# Designing a nanobody against an Hpt domain-containing protein

The target is an Hpt domain-containing protein, or possibly one domain of it: MRNEQNSKIIDYSSALERVGGDESFLKELIDLYIEDFGEKFVQLQKAVEQENLDQVKEIGHSLKGSSGNLSLPSLQEASYQMEMAGKEKNIEKAKKALTLLDQEFRQLNEFLLKNN

The starting nanobody, numbered sequentially along its chain: DVQLVESGGGLVQPGGSLRLSCAASGDIFSIPFMGWYRQAPGKQRELVATISITGRTNYADSVKGRFTISRDNAKNTVYLQMNSLRPEDTAVYYCNARSLPLGSDYIDYWGQGTLVTVSS

Predicted structure:
Amino acid sequence: MRNEQNSKIIDYSSALERVGGDESFLKELIDLYIEDFGEKFVQLQKAVEQENLDQVKEIGHSLKGSSGNLSLPSLQEASYQMEMAGKEKNIEKAKKALTLLDQEFRQLNEFLLKNN
Amino acid sequence: DVQLVESGGGLVQPGGSLRLSCAASGDIFSIPFMGWYRQAPGKQRELVATISITGRTNYADSVKGRFTISRDNAKNTVYLQMNSLRPEDTAVYYCNARSLPLGSDYIDYWGQGTLVTVSS
């Protein structure tokens, strides 16, 4: 059960395979993702506040891609919801996706702290 | 909110060693990066060392090979092991945690500092 929950946070075997088994490189990519997420999350907060739904779509799309590249299924899904909120011009959906993104990011950080 | 409490500062002779500790409490899952800064009298605060959530470290050139940053995630504590201390290392040392993501800007949390004096 804990392994199924953790694989929704990060599919570690898939992520490690994508970098050819180089765990040191994977850690570097995870650290870069965390910094990029922080910067983009601030941009999303501003875009939602300003109801700039084109920017919501674009940033959601970008986070969906980077989450997918690191095999982060829950963050990828939350990013997809943000992208769709932008496409649908639905500000209330964007607000919910912002909360979901924050929650899933904290879950990733908790996982990383407990397993490093 | 995050609270940082430093300890371990003191007076030491050149060539000596000290270990600083920084215990973090509160919303610790919002602070993936921690580090140590220092400020000598009359100078600007400068970076000493950082440690990431995955354990990757970075050091100022002036301390490489002498200082080691480490993290005990079970205790939410970051350490700075300082060896081969020099008078130039005399400063107030501050623990820092950077919160991501929050608001429109990064939020830096700081401890109150611990004094390290290196003198013969």
């Amino acid at each position: 059960m804990r392994n199924e929950q953790n694989s929704k946070i990060i599919d570690y075997s898939s992520a490690l395979e994508r970098v050819g088994g180089d765990e040191s490189f994977l850690k570097e990519l995870i650290d870069l993702y965390i910094e990029d997420f922080g910067e983009k999350f601030v941009q999303l907060q501003k875009a939602v506040e300003q109801e700039n739904l084109d920017q919501v779509k674009e940033i959601g799309h970008s986070l969906k891609g980077s989450s997918g590249n690191l095999s982060l299924p829950s963050l990828q899904e939350a990013s997809y919801q943000m992208e769709m909120a932008g496409k649908e011009k639905n500000i209330e959906k964007a607000k919910k996706a912002l909360t979901l993104l924050d929650q899933e990011f904290r879950q990733l950080n908790e996982f990383l702290l407990k397993n490093n | 909110d995050v609270q940082l409490v430093e300890s371990g500062g003191g007076l030491v002779q050149p060539g000596g060693s000290l270990r600083l500790s920084c215990a973090a409490s509160g919303d610790i899952f919002s602070i993936p990066f921690m580090g140590w800064y220092r400020q000598a009298p009359g100078k600007q605060r400068e970076l000493v060392a950082t440690i990431s959530i995955t354990g990757r470290t970075n050091y100022a050139d002036s301390v490489k090979g002498r200082f080691t940053i480490s993290r005990d995630n079970a205790k939410n504590t970051v350490y700075l092991q300082m060896n081969s201390l020099r008078p130039e290392d005399t400063a107030v040392y501050y623990c820092n945690a950077r919160s991501l993501p929050l608001g429109s800007d990064y939020i830096d949390y700081w401890g109150q500092g611990t004094l390290v004096t290196v003198s013969s």

Every structure here is computed rather than measured, as is every verdict on whether a mutation strengthens, weakens or preserves binding.

## Position 29 in CDR1

The binder's F29 rests against the target's E110 and L113, and its backbone hydrogen-bonds to N109. What does F29S do to predicted affinity? It lowers it sharply. The variant cannot be placed on the target with confidence. Serine could still offer the same backbone, so the likely problem is the loss of a large nonpolar side chain. The starting design remains the incumbent, the best so far.

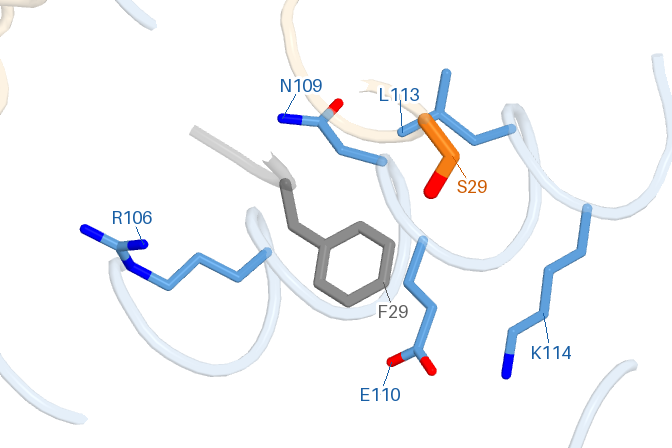
F29S, overlaid on the earlier pose near the target's N109, E110 and L113, with the old side chain gray, the new one orange and target residues blue. The close-ups each come from a single predicted structure, whose polar contacts are dashed; the text counts only contacts that most of the models share.

Take the same phenylalanine, lying against the target's E110 and L113. Is the binder predicted to bind better with F29L? Yes, better. Leucine keeps the bond to N109 and the contact with E110 but gives up L113, while the binder's T54 gains the target's L112. Apparently the site needs nonpolar bulk, and a smaller, branched side chain may let the loops settle more closely. F29L is carried forward.

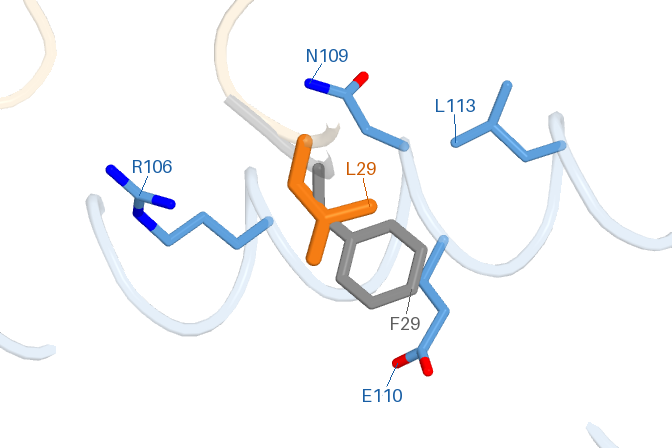
F29L beside the target's R106, N109, E110 and L113.

## The base of CDR3

The binder's I107 has no lasting contact with the target. Would the I107T variant be expected to bind less well than the incumbent? No, it would bind better. Threonine makes no contact either, but the binder's R98 now forms a salt bridge with the target's E35. The benefit seems indirect, perhaps a change in how CDR3 sits. I107T is kept.

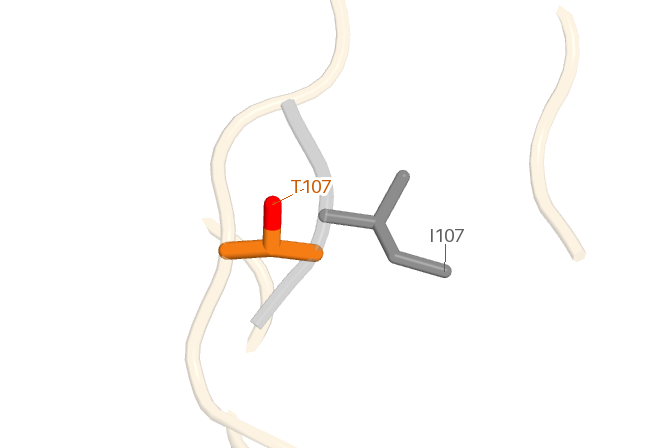
I107T, with no target residue near enough to draw.

The binder's S99 also stays clear of the target. Does S99T compromise predicted recognition? Yes, it does. Threonine is just as detached, so the contacts offer no explanation, and the mutation is dropped.

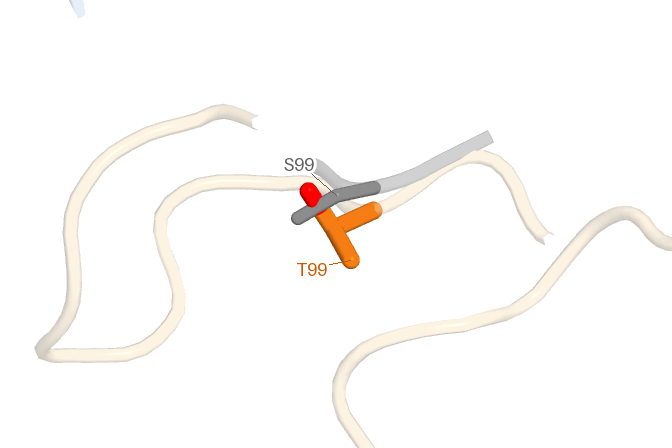
S99T, with no target residue within drawing range.

Next door is the binder's R98, with its new salt bridge to the target's E35. Tell me what R98S does to modelled affinity. It lowers it greatly. Serine is short and uncharged, and no longer reaches the target. The missing charge pair plausibly contributes, though arginine may also support the loop. R98 stays.

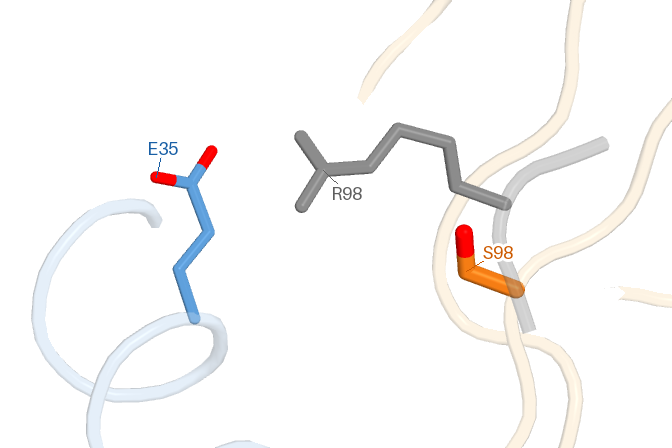
R98S and the target's E35.

## CDR1 with its neighbouring loops

The binder's D27 pairs with the target's R106, and L29 meets N109 and E110. Its F33 covers the target's D31, I34 and E35, while T54 in CDR2 touches K27 and I30 and hydrogen-bonds to D31. Is predicted binding better with D27L, L29N, F33L and T54N together? No, far worse. The nanobody adopts a different pose, with positions 27 and 29 disengaged. Its L33 lands on the target's F25, and N54 touches the target's L32 and bonds to E35. Several anchors change at once, so none can be singled out, and the set is discarded.

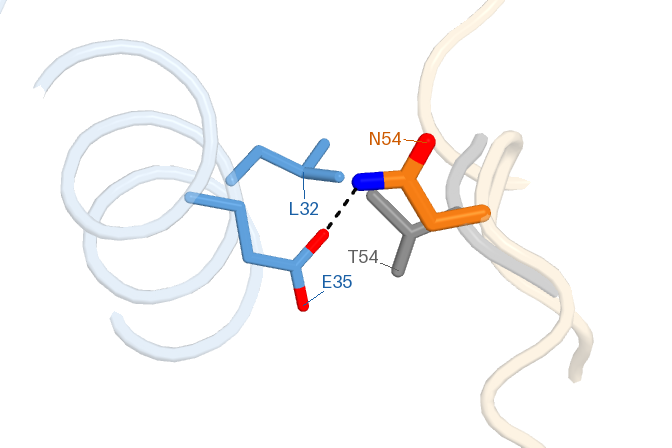
T54N with the target's L32 and E35, the old binder overlaid on the new pose.

Return to the binder's L29, beside the target's E110 and bonded through its backbone to N109. Would L29S be predicted to bind less well than the incumbent? Yes, much less well. Once again, serine here leaves no reliable pose. Phenylalanine and leucine both support the interface, which suggests that a nonpolar side chain holds this stretch of CDR1 in place. Leucine remains.

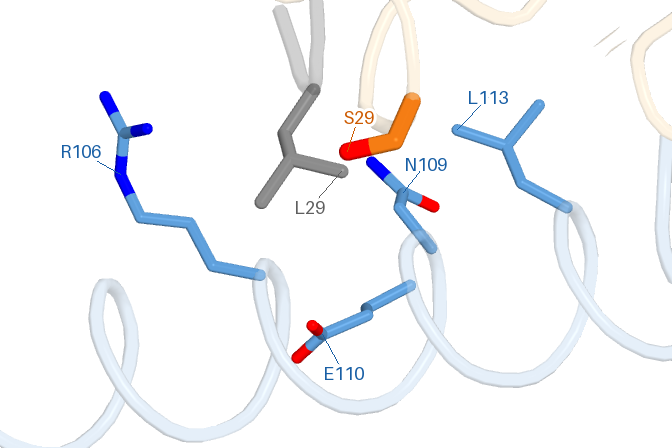
L29S, overlaid on the earlier pose near the target's R106, N109, E110 and L113.

In CDR1, P32 touches the target's I34, and F33 spans D31, I34 and E35. In CDR3, P101 lies against the target's G38 and V42, while D105 makes no stable contact. Do P32L, F33R, P101R and D105E together compromise computed recognition? No, recognition improves. The binder's L32 keeps I34 and adds the target's F105, and the binder's E105 forms a salt bridge with K46. R33 is unengaged, and R101 only skims the target's F41, Q45, D102 and R106.

The binder's L100 and L102 both leave the target's F105, the first gaining F41 and the second Q45 and L98, and the bridge from the binder's R98 to E35 disappears. Replacing two rigid prolines may let the loops fit the nonpolar surface better, but no single mutation can take the credit. All four enter the incumbent.

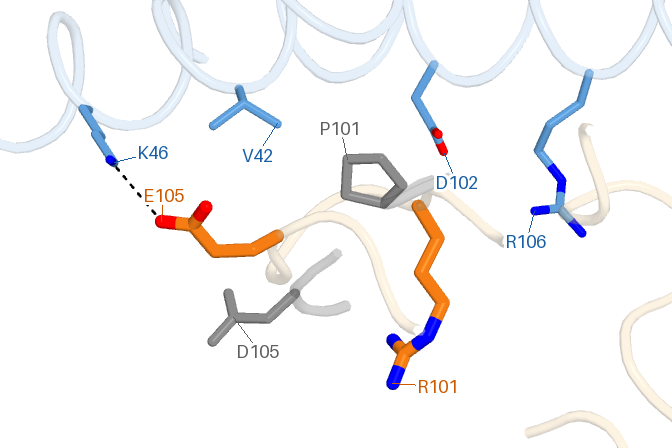
P101R and D105E with the target's V42, K46, D102 and R106, the old binder overlaid on the new pose.

The binder's S30 only grazes the target's R106. What does S30D do to predicted affinity? It lowers it steeply. The aspartate does form a salt bridge with R106, but the binder's D27 loses its own, L29 loses its bond to N109, and L32 leaves the target's F105. New contacts from the binder's R71 and L102 evidently do not compensate. The added acid seems to compete for a partner already taken, pulling CDR1 out of position. Serine stays.

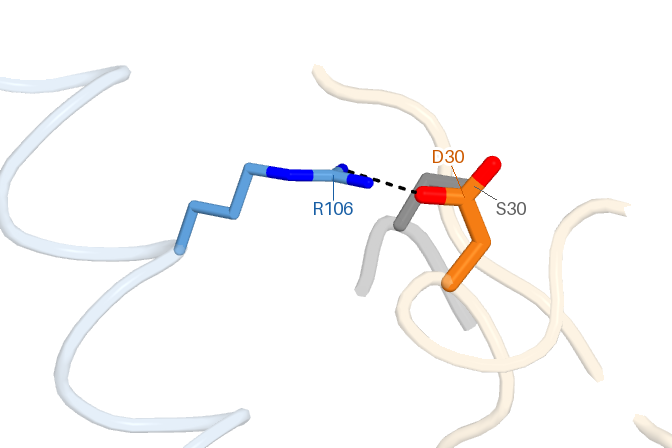
S30D beside the target's R106.

The binder's S30 and I31 brush the target's R106 and N109, respectively. Its R56 lies along K27 and E28 and pairs with D31. Its L102 nestles among the target's F41, Q45, L98, T99 and D102, with a backbone bond to that aspartate. Is the binder expected to bind better with S30G, I31Y, R56K and L102H? No, much worse. Y31 reaches the target's L113, but G30 merely skims N109, K56 loses the salt bridge, and H102 disengages. The binder's N73 and G103 also lose hydrogen bonds. Weakening both CDR2 and CDR3 could account for the drop, though the blame cannot be divided. None is kept.

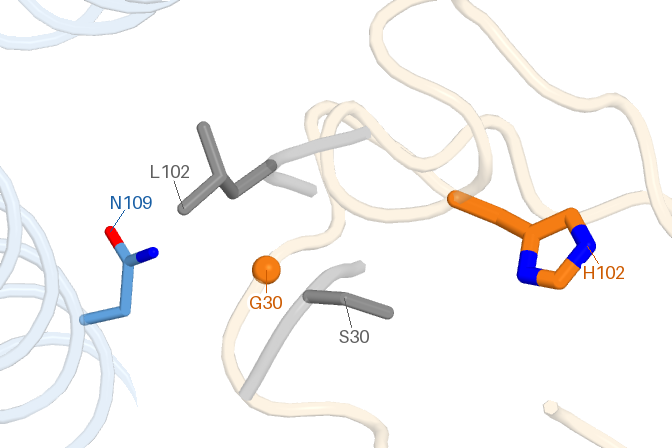
L102H and S30G with the target's N109, the old binder overlaid on the new pose.

Now consider the binder's I31 alone, with its faint touch on the target's N109. Would I31T be expected to bind less well than the incumbent? Yes, far less well. Threonine loses that touch, which hardly explains so large an effect. Isoleucine may instead help shape CDR1 from within, and it is retained.

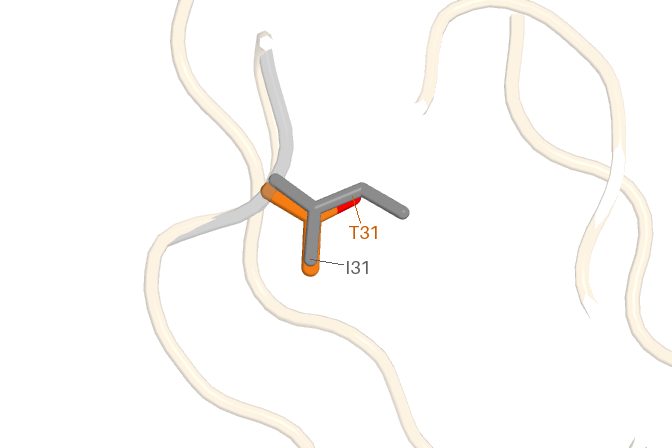
I31T, with no target residue close enough to show.

Besides I31 near the target's N109, consider the binder's T54 and R56, which both bond to D31. T54 also touches the target's K27, I30 and L112, while the binder's Y106 covers G38 and V42 and bonds to the backbone of E39. Do I31V, T54S, R56K and Y106H compromise predicted recognition? Yes, severely. V31 still brushes N109, and H106 stays on G38 and V42, moving its bond to G38. S54 keeps its hydrogen bond but sheds its packing, and K56 loses the salt bridge, although the binder's R33 gains one with E35. Conservative swaps may remove just the methyl or guanidinium group that matters, but their effects are not separated here. The incumbent stands.

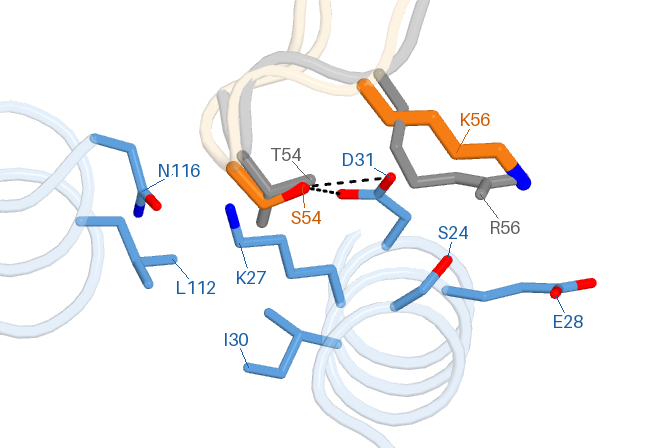
T54S and R56K near the target's K27, E28, I30, D31 and L112.

## The CDR3 tip and the charged edges

The binder's L102 occupies the patch formed by the target's F41, Q45, L98, T99 and D102. Tell me what L102R does to computed affinity. It lowers it drastically. Arginine retains only a glancing contact with Q45, the binder's S104 loses its bond to Q45, and E105 parts from K46. Despite the nearby aspartate, this largely nonpolar patch seems ill suited to a long, charged side chain. The mutation is dropped.

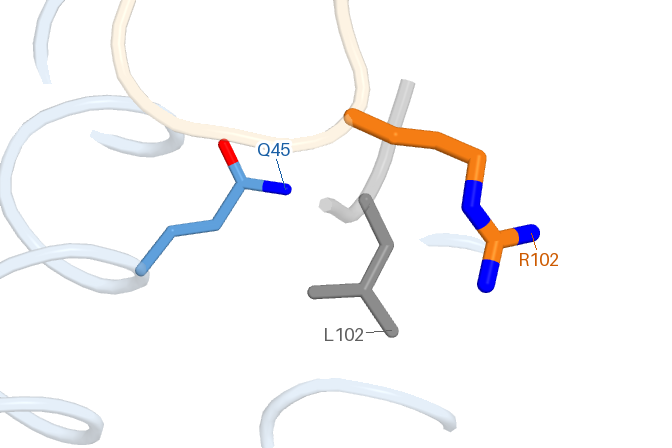
L102R and the target's Q45, with the old binder overlaid on the new pose.

Keep that leucine in mind, set between the target's F41 and L98. Is binding predicted to improve with L102W? No, it gets worse. Tryptophan retains the target's F41, L98, T99 and D102 and hydrogen-bonds to the last, but gives up contact with Q45. Its nonpolar ring probably suits the patch better than arginine does, while fitting less neatly than leucine, which stays.

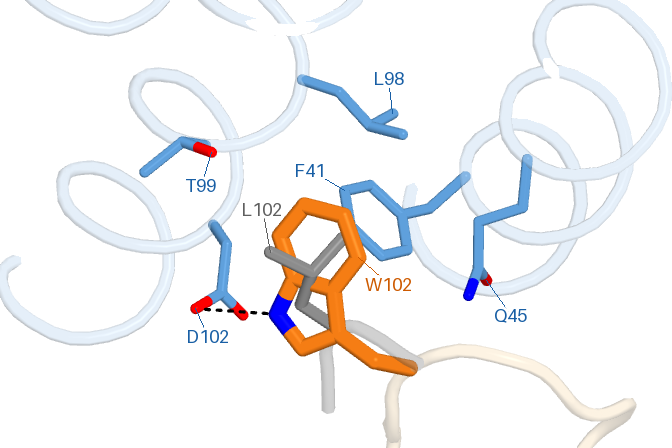
L102W among the target's F41, Q45, L98, T99 and D102.

Over in CDR1, the binder's D27 forms its salt bridge with the target's R106. Would D27W bind less well than the incumbent in the model? Yes, less well. Tryptophan finds no lasting partner, and the binder's R101 now sits close to the target's R106, positive against positive. The aspartate probably both anchors the loop and offsets that charge, and it is kept.

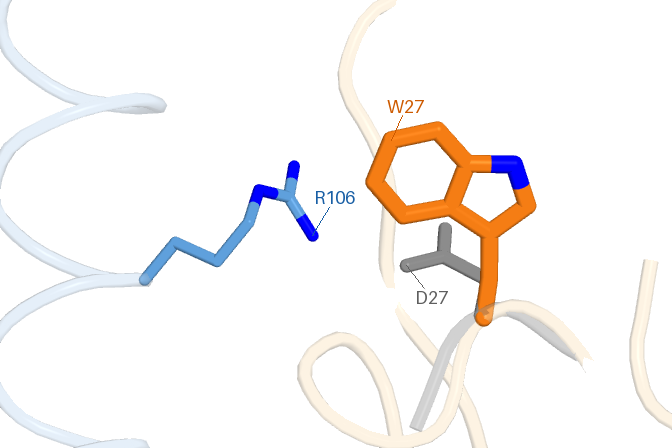
D27W beside the target's R106.

Back at the CDR3 tip, L102 sits against the target's F41, Q45 and L98. Does L102Y compromise modelled recognition? Yes, it does. Tyrosine only skims Q45, the binder's G103 and S104 lose their backbone bonds to that glutamine, and E105 loses K46. Together with arginine and tryptophan, this suggests a site that prefers a compact aliphatic side chain. Leucine remains.

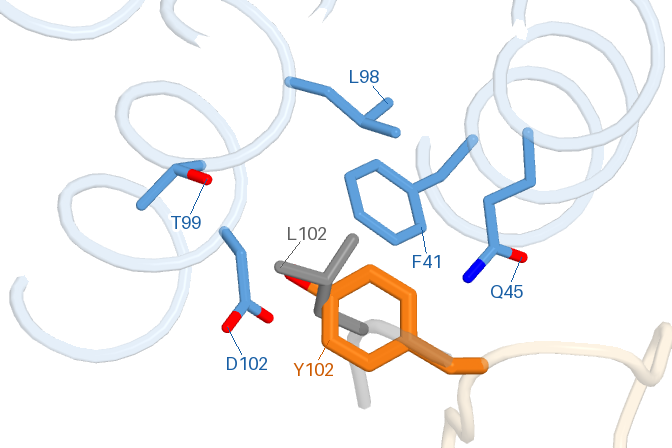
L102Y near the target's F41, Q45, L98, T99 and D102.

The binder's E105 holds a salt bridge with the target's K46. What does E105D, a return to the starting residue, do to predicted affinity? It raises it. The bridge is gone, but the shorter aspartate lies against the target's V42, as the binder's L100 now does too. Closer packing may be worth more than an exposed charge pair. The result also suggests that the earlier group of four did not need D105E. E105D joins the incumbent.

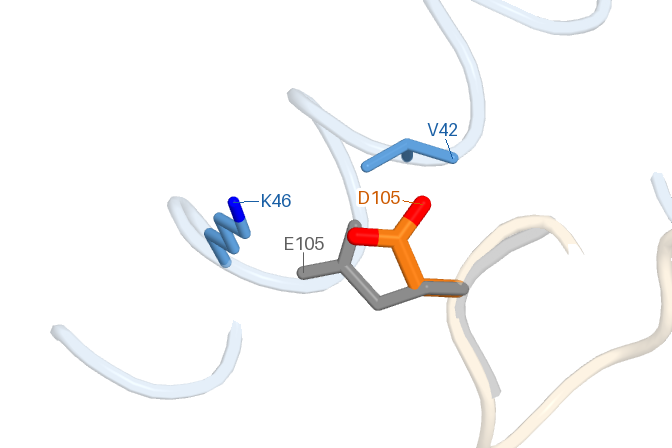
E105D with the target's V42 and K46.

The binder's S30 grazes the target's R106, T54 and R56 bond to D31, and D105 rests on V42. Is the binder predicted to bind better with S30Y, T54V, R56K and D105G? No, far worse. Y30 touches and hydrogen-bonds to R106, but the binder's D27 loses its bridge there. V54 keeps threonine's packing without its hydrogen bond, K56 touches D31 without a salt bridge, and G105 scarcely reaches V42. The lost polar anchors are a likely cause, though no mutation is isolated. All four are dropped.

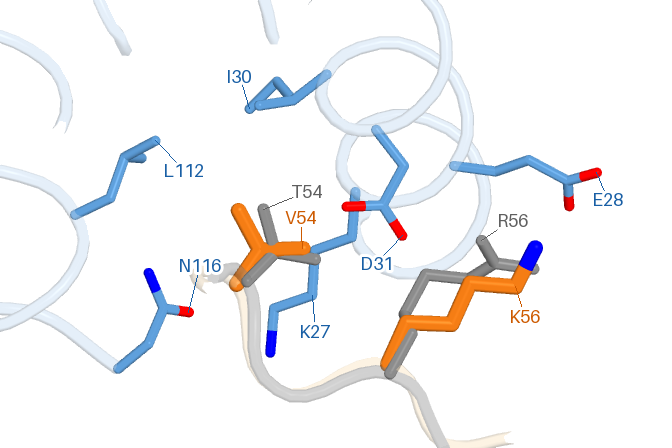
T54V and R56K near the target's K27, E28, I30, D31 and L112.

## The interface as a whole

The best design carries F29L, P32L, F33R, P101R and I107T. It has a confidently modelled interface and is predicted to bind far better than the start.

Its sequence is: DVQLVESGGGLVQPGGSLRLSCAASGDILSILRMGWYRQAPGKQRELVATISITGRTNYADSVKGRFTISRDNAKNTVYLQMNSLRPEDTAVYYCNARSLRLGSDYTDYWGQGTLVTVSS

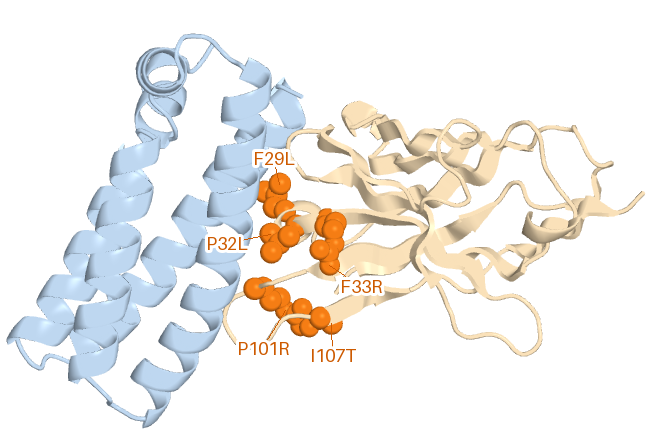
The final complex, with the target pale blue, the binder pale orange and side chains that differ from the start as orange spheres.

What does this target want from a binder? In CDR1, the predictions favor an acid at 27 facing the target's R106, and a nonpolar residue at 29, leucine ahead of phenylalanine, beside N109 and E110. They also favor keeping serine at 30 and isoleucine at 31. The binder's L32 covers the target's F105, though it was never tested alone.

In CDR2, the favored design surrounds the target's D31 with S52, T54 and R56, although changes to the latter two were tried only in groups. The binder's I53 meets the target's I34, L112 and L113, and framework N73 bonds to the backbone of L113 and N116.

In CDR3, the predictions favor leucine at 102 against the target's F41 and L98, with the backbones of G103 and S104 bonded to Q45. The binder's L100, Y106 and a short aspartate at 105 gather around V42. Away from direct contact, the favored residues are R98, S99 and T107.

The predictions argue against serine at 29, a competing acid at 30, and arginine or large rings at 102. They also caution against adding a salt bridge at the expense of packing or of an existing anchor.